Nanobody swaps against a bacterial GNAT-family acetyltransferase

Target, a GNAT-family acetyltransferase from bacteria: MHAFDIDKLRQPGVTFWSAWFGEEIAGCGALKRLDAWRGELKSMRVADAFLGRGVGRAMLEHLIAEARKRGMRSLWLETGSSAAFTPALRLYESAGFVRCGPFDGYTDDPFSVFMTREL
Starting binder, a nanobody: QVQLVESGGGLVQTGGSLRLSCAASGRTSSIINMGWFRQAPGKEREFVSSINWSDGRTFYANSVKGRFTISRDNAKNTVYLQMNSLKAEDTAVYYCAALPMTPVGGGILRLDLYWGQGTQVTVSS

Structure prediction before any mutation:
């Protein structure tokens, strides 16, 4: 996940960020506008070497602040339902996200968890 | 971008206590951790204690375990160091340090370490 991938992900309605400690990538995340009022958090990842250090929460707080700056009233996300995603689910819950049904063209899927929060 | 202001240093007798404070301001919406380092005259700066902002886990140098306690106030972006049972060897300038996540444009967030100006702690017998 290096510089050229970031530039290629710049599309209308989607903004991508990467976080760096020196020359090492620590994580990434994106904010997609769904409509005038709603945003979607996408591409949230923390590099293995930076797990457990709070990078995920800091990225999430950045994206929440950015969504508020852009006038969005709620944020939405889809993530995995398996045990591998438990830390992400705990992070989102601690930040005020609650489970919800599918949104924006997603279908109900036993391998997906959908969450939302008001801003 | 981030500014750190320490307070609470001073002169204290061996066995005494002091409480240091460090407030972060500026671009502080996303902090990874904050902590304390110290530097005695003629020595290199050494780690004292830190706290992870997200989960509150704490870390201590062996020389201060059981005597020093780090804590935080997330609402004020402030970290505290309660120093008990002070010894002459604790005499040093104590520096606050923070690792924020800072936007720098172009979709780039930086994890750069920031330092305060330091506060003197002197333990006399």
């Amino acid at each position: 996940m290096h510089a050229f991938d970031i530039d290629k992900l710049r599309q209308p309605g989607v903004t991508f960020w990467s976080a760096w400690f020196g020359e090492e990538i620590a994580g990434c995340g994106a904010l997609k506008r769904l409509d005038a009022w709603r945003g979607e958090l996408k591409s949230m990842r923390v590099a293995d070497a930076f797990l457990g250090r709070g990078v995920g929460r800091a990225m999430l707080e950045h994206l929440i602040a950015e969504a508020r700056k852009r006038g969005m009233r709620s944020l939405w996300l889809e993530t995995g339902s398996s045990a591998a995603f438990t830390p992400a689910l705990r992070l989102y819950e601690s930040a005020g996200f609650v489970r919800c049904g599918p949104f924006d063209g997603y279908t109900d899927d036993p391998f997906s968890v959908f969450m939302t929060r008001e801003l | 971008q981030v500014q750190l202001v320490e307070s609470g240093g001073g002169l204290v007798q061996t066995g005494g206590s002091l409480r240091l404070s460090c407030a972060a301001s500026g671009r502080t919406s996303s902090i990874i951790n904050m902590g304390w380092f110290r530097q005695a005259p003629g020595k290199e700066r050494e780690f004292v204690s830190s706290i992870n902002w997200s989960d509150g886990r704490t870390f201590y140098a062996n020389s201060v375990k059981g005597r020093f306690t780090i804590s935080r106030d997330n609402a004020k972006n402030t970290v505290y160091l309660q120093m008990n049972s002070l010894k002459a060897e604790d005499t040093a300038v104590y520096y606050c340090a923070a690792l924020p996540m800072t936007p720098v444009g172009g979709g780039i967030l930086r994890l750069d370490l920031y330092w305060g100006q330091g506060t003197q702690v002197t333990v006399s017998s």

The structures, contacts and effects described here are computed by a structural model, not measured; they are plausible but untested. Residues are numbered sequentially along each chain as shown.

1. The first variant makes one swap in the binder's CDR2, R57→G. It is computed to be neutral, so the starting design remains the running best. In that design the side chain of the binder's R57 hydrogen-bonds to the backbone of the target's G52. Glycine has no side chain to do this, and position 57 is left without a steady partner. The likely inference is that this single polar contact contributes little here.

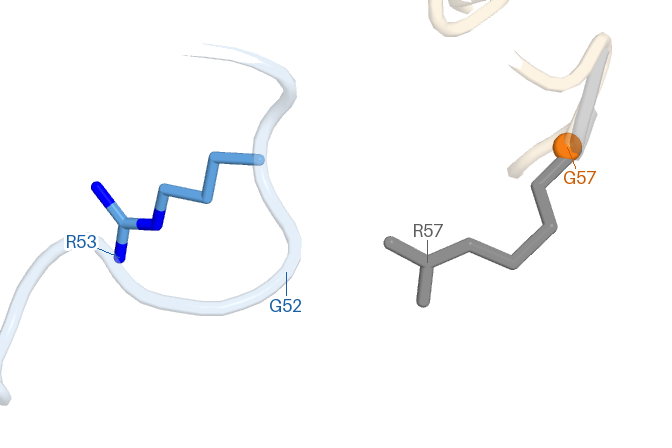
The swap R57→G near the target's G52 and R53, with the old side chain in gray, the new one in orange and the target's residues in blue. Dashes in these pictures mark polar contacts in a single prediction; the text goes by what most predictions agree on, which may be fewer bonds.

2. Next comes L109→A, in CDR3. This swap is predicted to destabilize the complex strongly, and the running best stays unchanged. The binder's L109 packs on the target's W17, A19, M59 and H62, while its backbone pairs with S18 and W20 on a target strand. With alanine the model no longer settles on a trustworthy pose, so there are no new contacts to read. Alanine is much smaller than leucine, and probably fills too little of this mostly hydrophobic site.

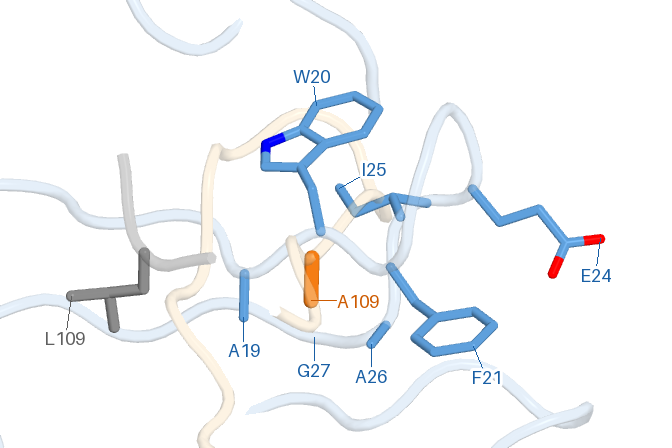
The swap L109→A, with the variant laid onto the earlier design's pose, near target residues including A19, W20 and F21.

3. This variant combines N33→Q in CDR1, R57→F in CDR2 and R110→K in CDR3. Together they are computed to be favorable, and all three are carried into the running best. Q33 makes slight contact with the target's R53, where N33 had no steady partner. F57 gives up the hydrogen bond to G52, and K110 only grazes W20, whereas R110 packed on W20 and G22 and bonded to the backbone of G22. Elsewhere, the binder's N52 now hydrogen-bonds to the backbone of G52 and packs on R53, as does F59, though S30 loses A58. A possible reason is that the polar N52 and aromatic F59 make up for what is lost; the three swaps cannot be ranked.

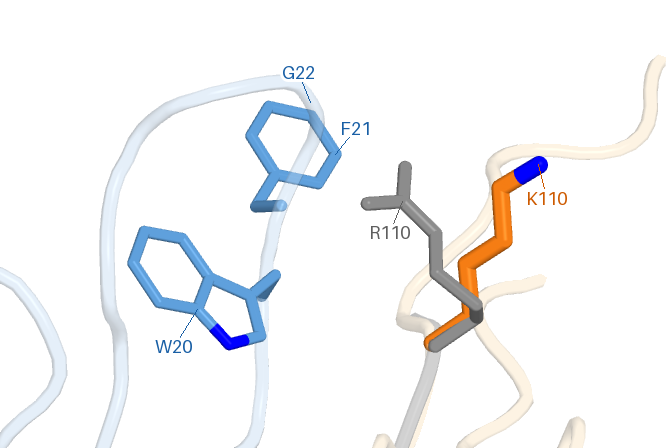
The swap R110→K near the target's W20, F21 and G22.

4. Now N52→W and F59→L, both in CDR2, are joined by L113→G in CDR3. The set is predicted to be strongly unfavorable, and the running best is kept. W52 loses the hydrogen bond to the backbone of the target's G52 and lies instead against R57, A58 and E61. L59 no longer reaches R53, and G113 drops the contact that L113 makes with F21. Tryptophan is far larger than asparagine and probably does not fit where N52 sits, but the share of each swap is unknown.

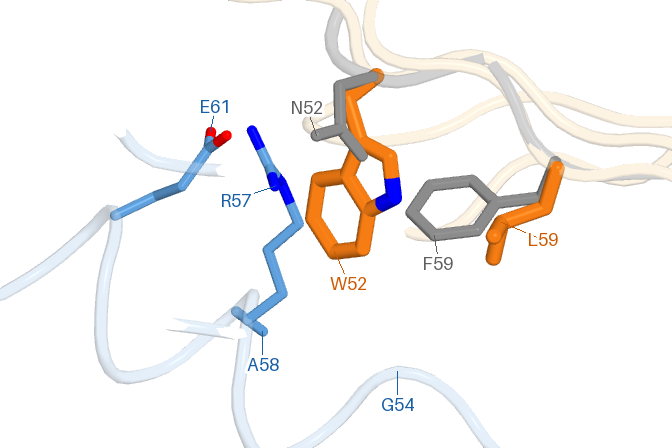
The swaps N52→W and F59→L near the target's G54, R57, A58 and E61, with the old binder laid onto the new pose.

5. A single swap in CDR3, P100→S, follows. It is predicted to stabilize the complex, and S100 joins the running best. Neither proline nor serine has a steady contact with the target here, so any benefit must be indirect. Around it, the side chain of the binder's Q33 gains a hydrogen bond to the backbone of the target's G52, F59 moves from R53 to G52, and L99 moves from F21 to R53. These contacts show what accompanies the gain, but not why serine brings it about.

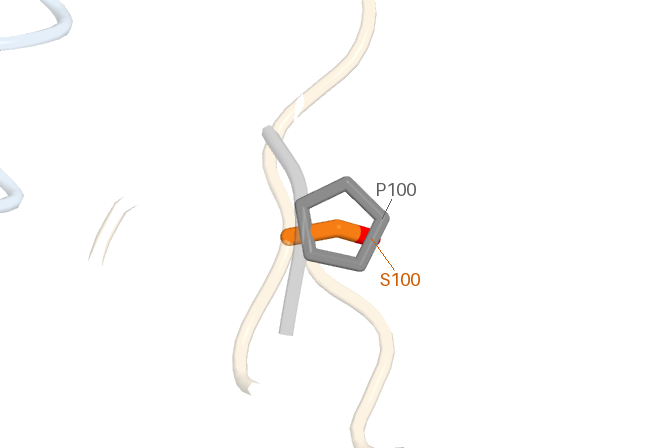
The swap P100→S, with no target residue close enough to be drawn.

6. Here S54→G is made alone in CDR2. The effect is computed to be strongly unfavorable, and S54 is retained. The side chain at 54 had only grazed the target's R57 and E61, yet the whole pose shifts. The binder's I32 loses V55, and Q33 loses both its hydrogen bond to G52 and its packing on R53. The neighboring D55 forms a salt bridge with the target's R57 but also comes close to E61. Repulsion between those two negative charges may be part of the cost.

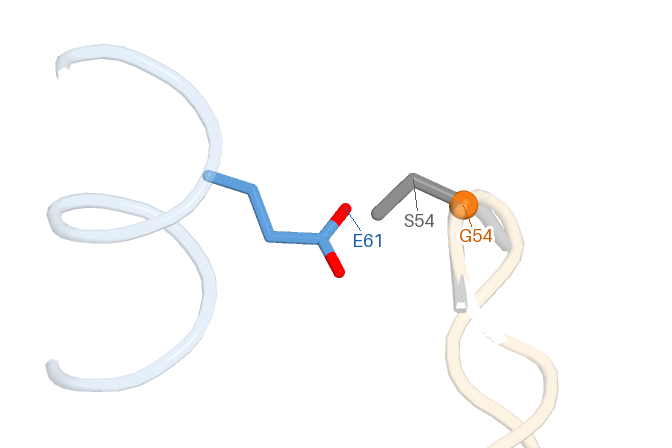
The swap S54→G near the target's E61, with the old binder laid onto the new pose.

7. The next variant changes L113→E, near the end of CDR3. The model finds it neutral, and the running best keeps L113. Leucine packs on the target's F21; glutamate still lies against F21 and adds a salt bridge with R53. Opposite charges suit each other, but the glutamate perhaps gives up enough hydrophobic character to cancel the benefit.

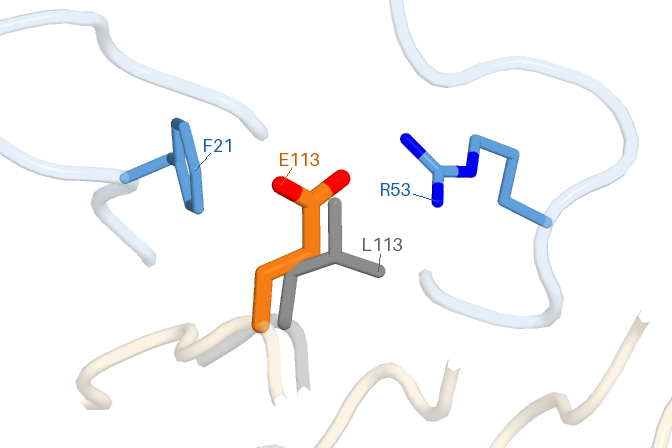
The swap L113→E near the target's F21 and R53.

8. Three CDR3 swaps are made together: P103→R, D112→L and L113→N. As a set they are predicted to destabilize the complex strongly, and none is carried forward. P103 packs on the target's H62; R103 instead forms a salt bridge with E66, but sits near the positively charged K69. Positions 112 and 113 stay beside F21. The pose shifts, and again I32 loses V55 while Q33 loses G52 and R53. Repulsion between R103 and K69 may offset the new salt bridge, though no swap is isolated.

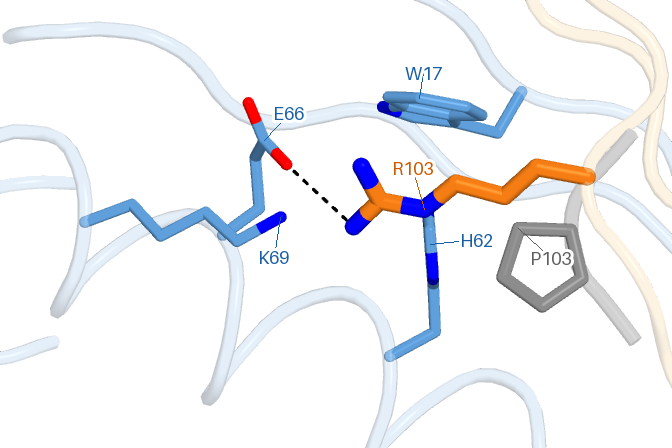
The swap P103→R near the target's W17, H62, E66 and K69.

9. This variant brings S54→G, D55→G and F57→R in CDR2 together with P103→A in CDR3. The combination is computed to be favorable, and all four enter the running best, which returns position 57 to its starting arginine. The backbone of the binder's G54 now hydrogen-bonds to the target's R57. G55 still touches that residue lightly, R57 of the binder has no steady partner, and A103 only brushes H62. S54→G was strongly unfavorable alone, so its value depends on its companions. One plausible reason is that D55→G removes the negative charge that had come close to E61.

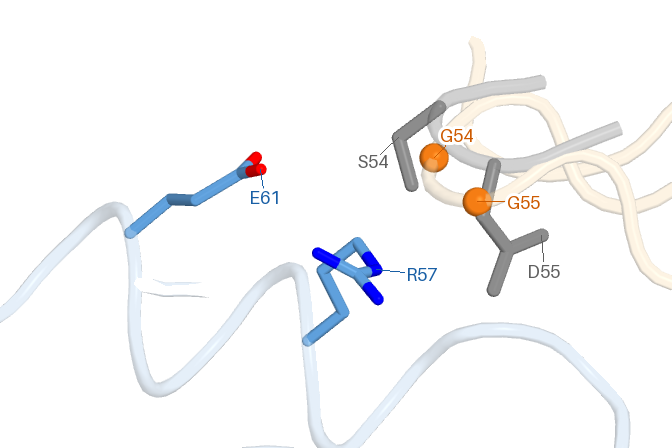
The swaps S54→G and D55→G near the target's R57 and E61.

10. I32→N in CDR1, G54→A in CDR2 and L109→W in CDR3 are tried next. The model predicts a strongly destabilized complex, so the running best stands. N32 leaves the target's V55 and A58 for G54. A54 packs on the target's R57 but loses the backbone hydrogen bond, and N52 loses its bond to G52. W109 keeps both strand pairings and even adds contacts with S18 and L63, so more contact does not guarantee a better prediction. Polar asparagine is probably a poor match for V55 and A58, but the swaps are not separated.

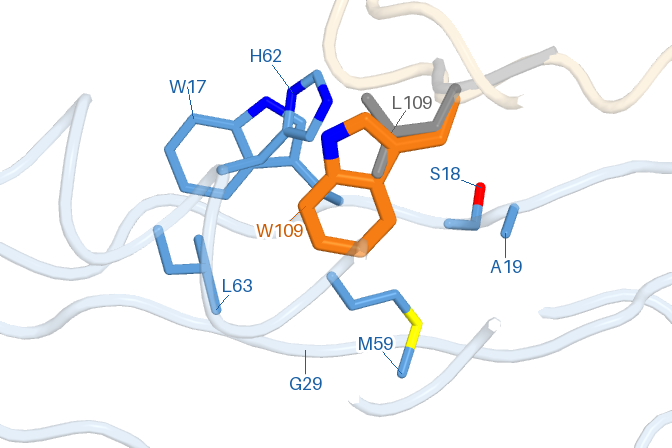
The swap L109→W near the target's W17, S18, A19, G29, M59, H62 and L63.

11. Four neighboring CDR3 positions change at once: G107→K, I108→P, L111→I and D112→Q. Their joint effect is computed to be strongly unfavorable, and none is kept. In the running best, G107 and L111 pair through their backbones with the target's S18 and W20, I108 packs on W20, and L111 also packs on W20, F21, F50 and V55. The variant gives no reliable pose, so its contacts cannot be interpreted. Lysine's bulk in place of glycine at 107 is one possible obstacle among several.

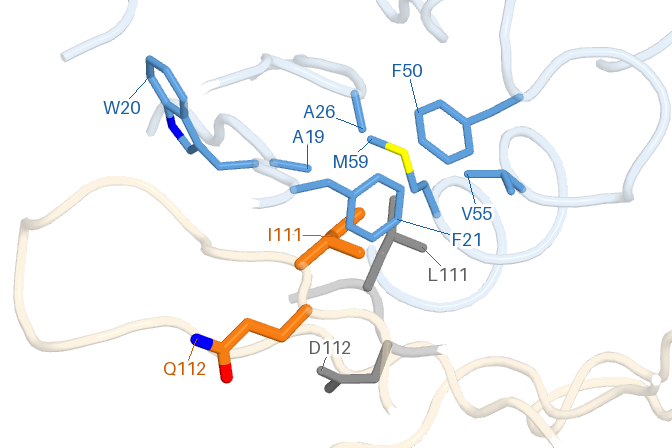
The swaps L111→I and D112→Q near target residues including W20, F21, F50 and V55.

12. K110→D stands alone in CDR3. It is predicted to be unfavorable, and K110 stays in the running best. Both side chains make only slight contact with the target's W20, so the contacts do not explain the result. What plainly changes is the charge, from positive to negative, and that reversal may be what the model penalizes.

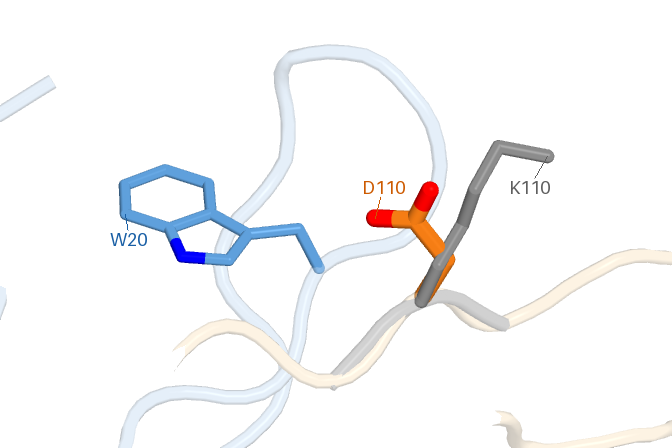
The swap K110→D near the target's W20.

13. This variant unites Q33→N in CDR1, G54→S in CDR2, and M101→L and I108→V in CDR3. The group is computed to be unfavorable, and the running best is unchanged. N33 only brushes R53 and loses the hydrogen bond to the backbone of the target's G52. S54 exchanges a backbone bond to the target's R57 for a side-chain one, with added packing. L101 keeps A58 but loses M59, V108 touches W20 only lightly, and L111 no longer packs on W20. Asparagine is shorter than glutamine and may not reach G52, though that need not be the whole cause.

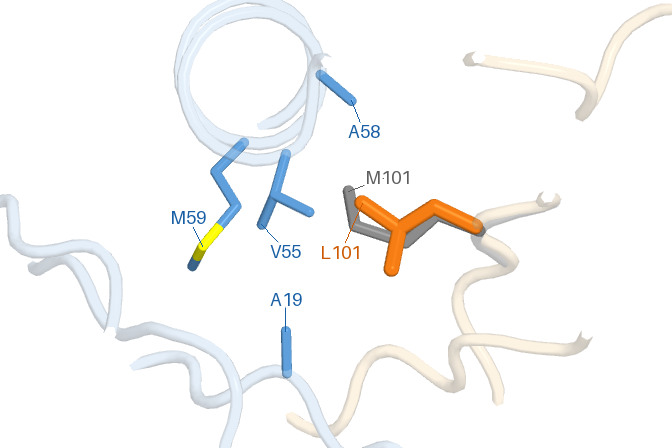
The swap M101→L near the target's A19, V55, A58 and M59.

14. N52→D and G55→N in CDR2 are paired with L109→K and D112→E in CDR3. The set is predicted to destabilize the complex strongly, and is not adopted. The binder takes up a different pose. D52 loses the bond to G52 and lies near the target's H2, while N55 and E112 have no steady partners. K109 still pairs with S18 and packs on W20, but loses W17, A19, M59 and H62. A charged lysine probably suits that mostly hydrophobic group less well than leucine.

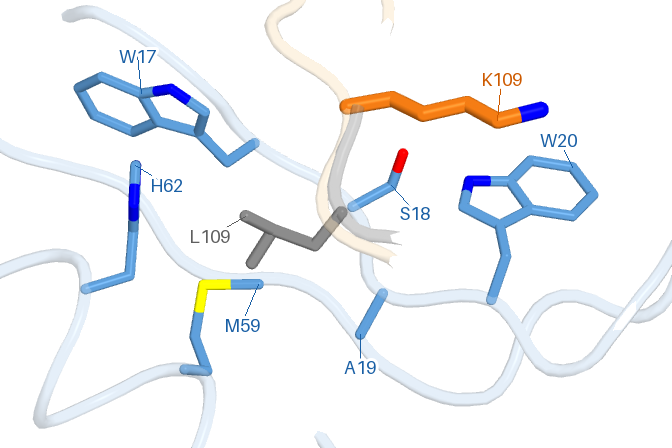
The swap L109→K near target residues including W17, S18, A19, M59 and H62.

15. G54→S in CDR2 is now combined with M101→L, D112→T and L113→E in CDR3. Together they are computed to be unfavorable, leaving the running best in place. S54 hydrogen-bonds to the target's R57 and E61, and E113 adds a salt bridge with R53 while staying against F21. Against this, L101 loses M59, T112 loses a light touch on F21, and L111 no longer packs on W20. The new polar contacts apparently do not repay the lost hydrophobic ones. L113→E was neutral alone in an earlier background, so the cost may lie with its companions.

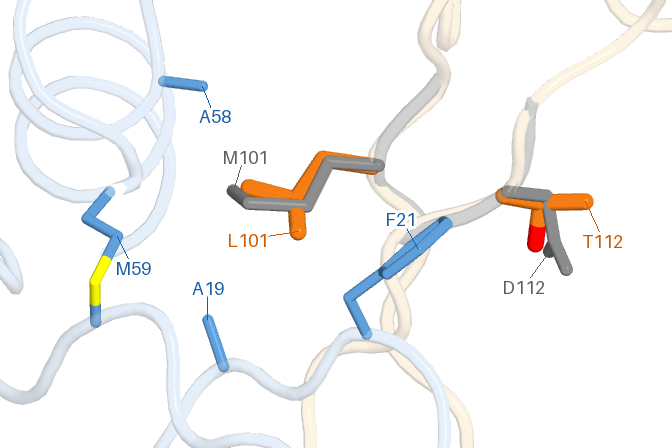
The swaps M101→L and D112→T near the target's A19, F21, A58 and M59.

16. The swaps here are G54→Q and F59→L in CDR2, with G107→Q and L109→N in CDR3. Their combined effect is predicted to be strongly unfavorable, and the running best is retained. No dependable pose emerges, so only the old contacts can be discussed: the backbone bond from G54 to the target's R57, F59 against G52, the pairing of G107 with S18, and L109 at the center of its hydrophobic group. Asparagine at 109 is smaller and more polar than leucine, a likely but unisolated handicap.

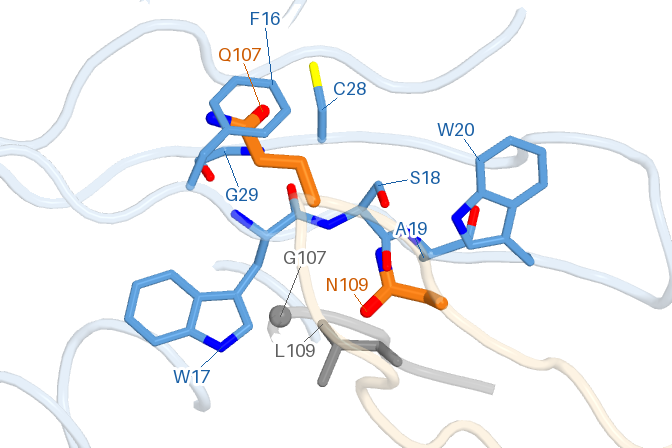
The swaps L109→N and G107→Q, with the variant laid onto the earlier design's pose, near target residues including W17, S18, A19 and W20.

17. Three CDR3 swaps follow: L109→Y, L111→I and L113→V. The model computes a strongly unfavorable effect, so all three leucines stay. The pose shifts. Y109 keeps its pairing with S18 and packs on W20, but loses its other partners. I111 pairs with F16 instead of W20, and V113 moves from F21 to L9. I32, N52 and G54 of the binder also lose contacts. Tyrosine's polar hydroxyl may suit the site of L109 poorly, but the other swaps could matter as much.

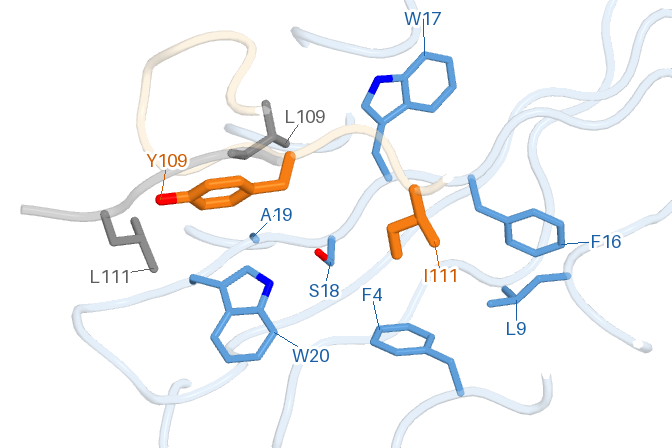
The swaps L109→Y and L111→I near target residues including L9, F16, W17, S18 and W20.

18. I32→V in CDR1, G55→S and F59→E in CDR2, and L109→P in CDR3 form this variant. It is predicted to be strongly destabilizing, and the running best is unchanged. The binder sits differently: V32 packs on F16, S55 bonds with P12, V14 and T15, E59 only grazes W17, and P109 meets F4 and R45. L109's pairings with S18 and W20 are gone. Proline is generally poor at backbone pairing, which may contribute, though the four effects are not separated.

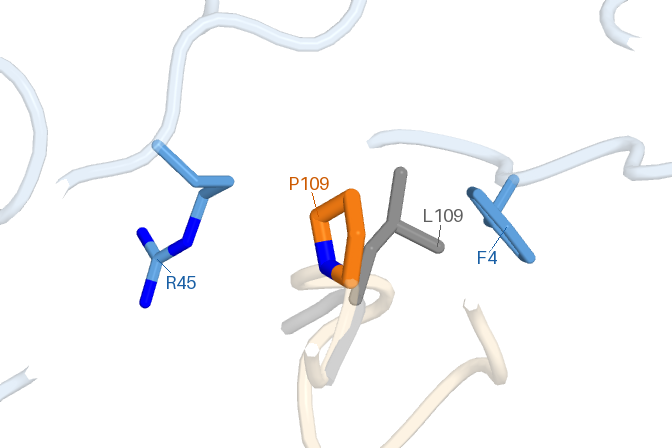
The swap L109→P near the target's F4 and R45, with the old binder laid onto the new pose.

The overall best is the ninth variant, computed to be strongly favorable relative to the start. It differs from the starting design by N33→Q, S54→G, D55→G, P100→S, P103→A and R110→K.

Final design: QVQLVESGGGLVQTGGSLRLSCAASGRTSSIIQMGWFRQAPGKEREFVSSINWGGGRTFYANSVKGRFTISRDNAKNTVYLQMNSLKAEDTAVYYCAALSMTAVGGGILKLDLYWGQGTQVTVSS

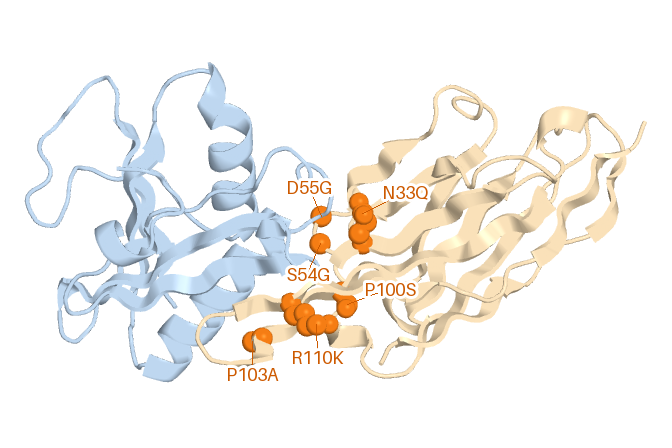
The whole final complex, with the target in pale blue, the binder in pale orange and the side chains that differ from the start as orange spheres.

What this target wants from a binder

The predictions favor a CDR3 that pairs with the target's strand at S18 and W20 and covers the hydrophobic residues around it. Position 109 is the clearest anchor: leucine is favored, and alanine alone is strongly unfavorable. Tryptophan, lysine, asparagine, tyrosine and proline all appear in strongly unfavorable sets, though never alone. Keeping leucine at 111, isoleucine at 108 and glycine at 107 is also favored, with less certainty because their replacements were always combined. Methionine at 101 suits A58 and M59; leucine there appears only in unfavorable sets. Position 113 needs contact with F21, and tolerates either leucine or glutamate when changed alone.

Around the target's G52 and R53, the model favors polar side chains at 33 and 52, with glutamine and asparagine respectively, and an aromatic one at 59. At 32, hydrophobic isoleucine suits V55 and A58. Glycines at 54 and 55 are favored together, but glycine at 54 beside D55 is not. Position 57 appears permissive. Serine at 100 is favored for reasons the contacts do not show, and at 110 a positive charge is favored over a negative one.

The predictions advise against shrinking L109, placing a negative charge at 110, or bringing charges near like charges, such as the target's E61 and K69. They also caution against judging a swap by its new contacts alone: added salt bridges and wider packing often accompany no gain, or a loss.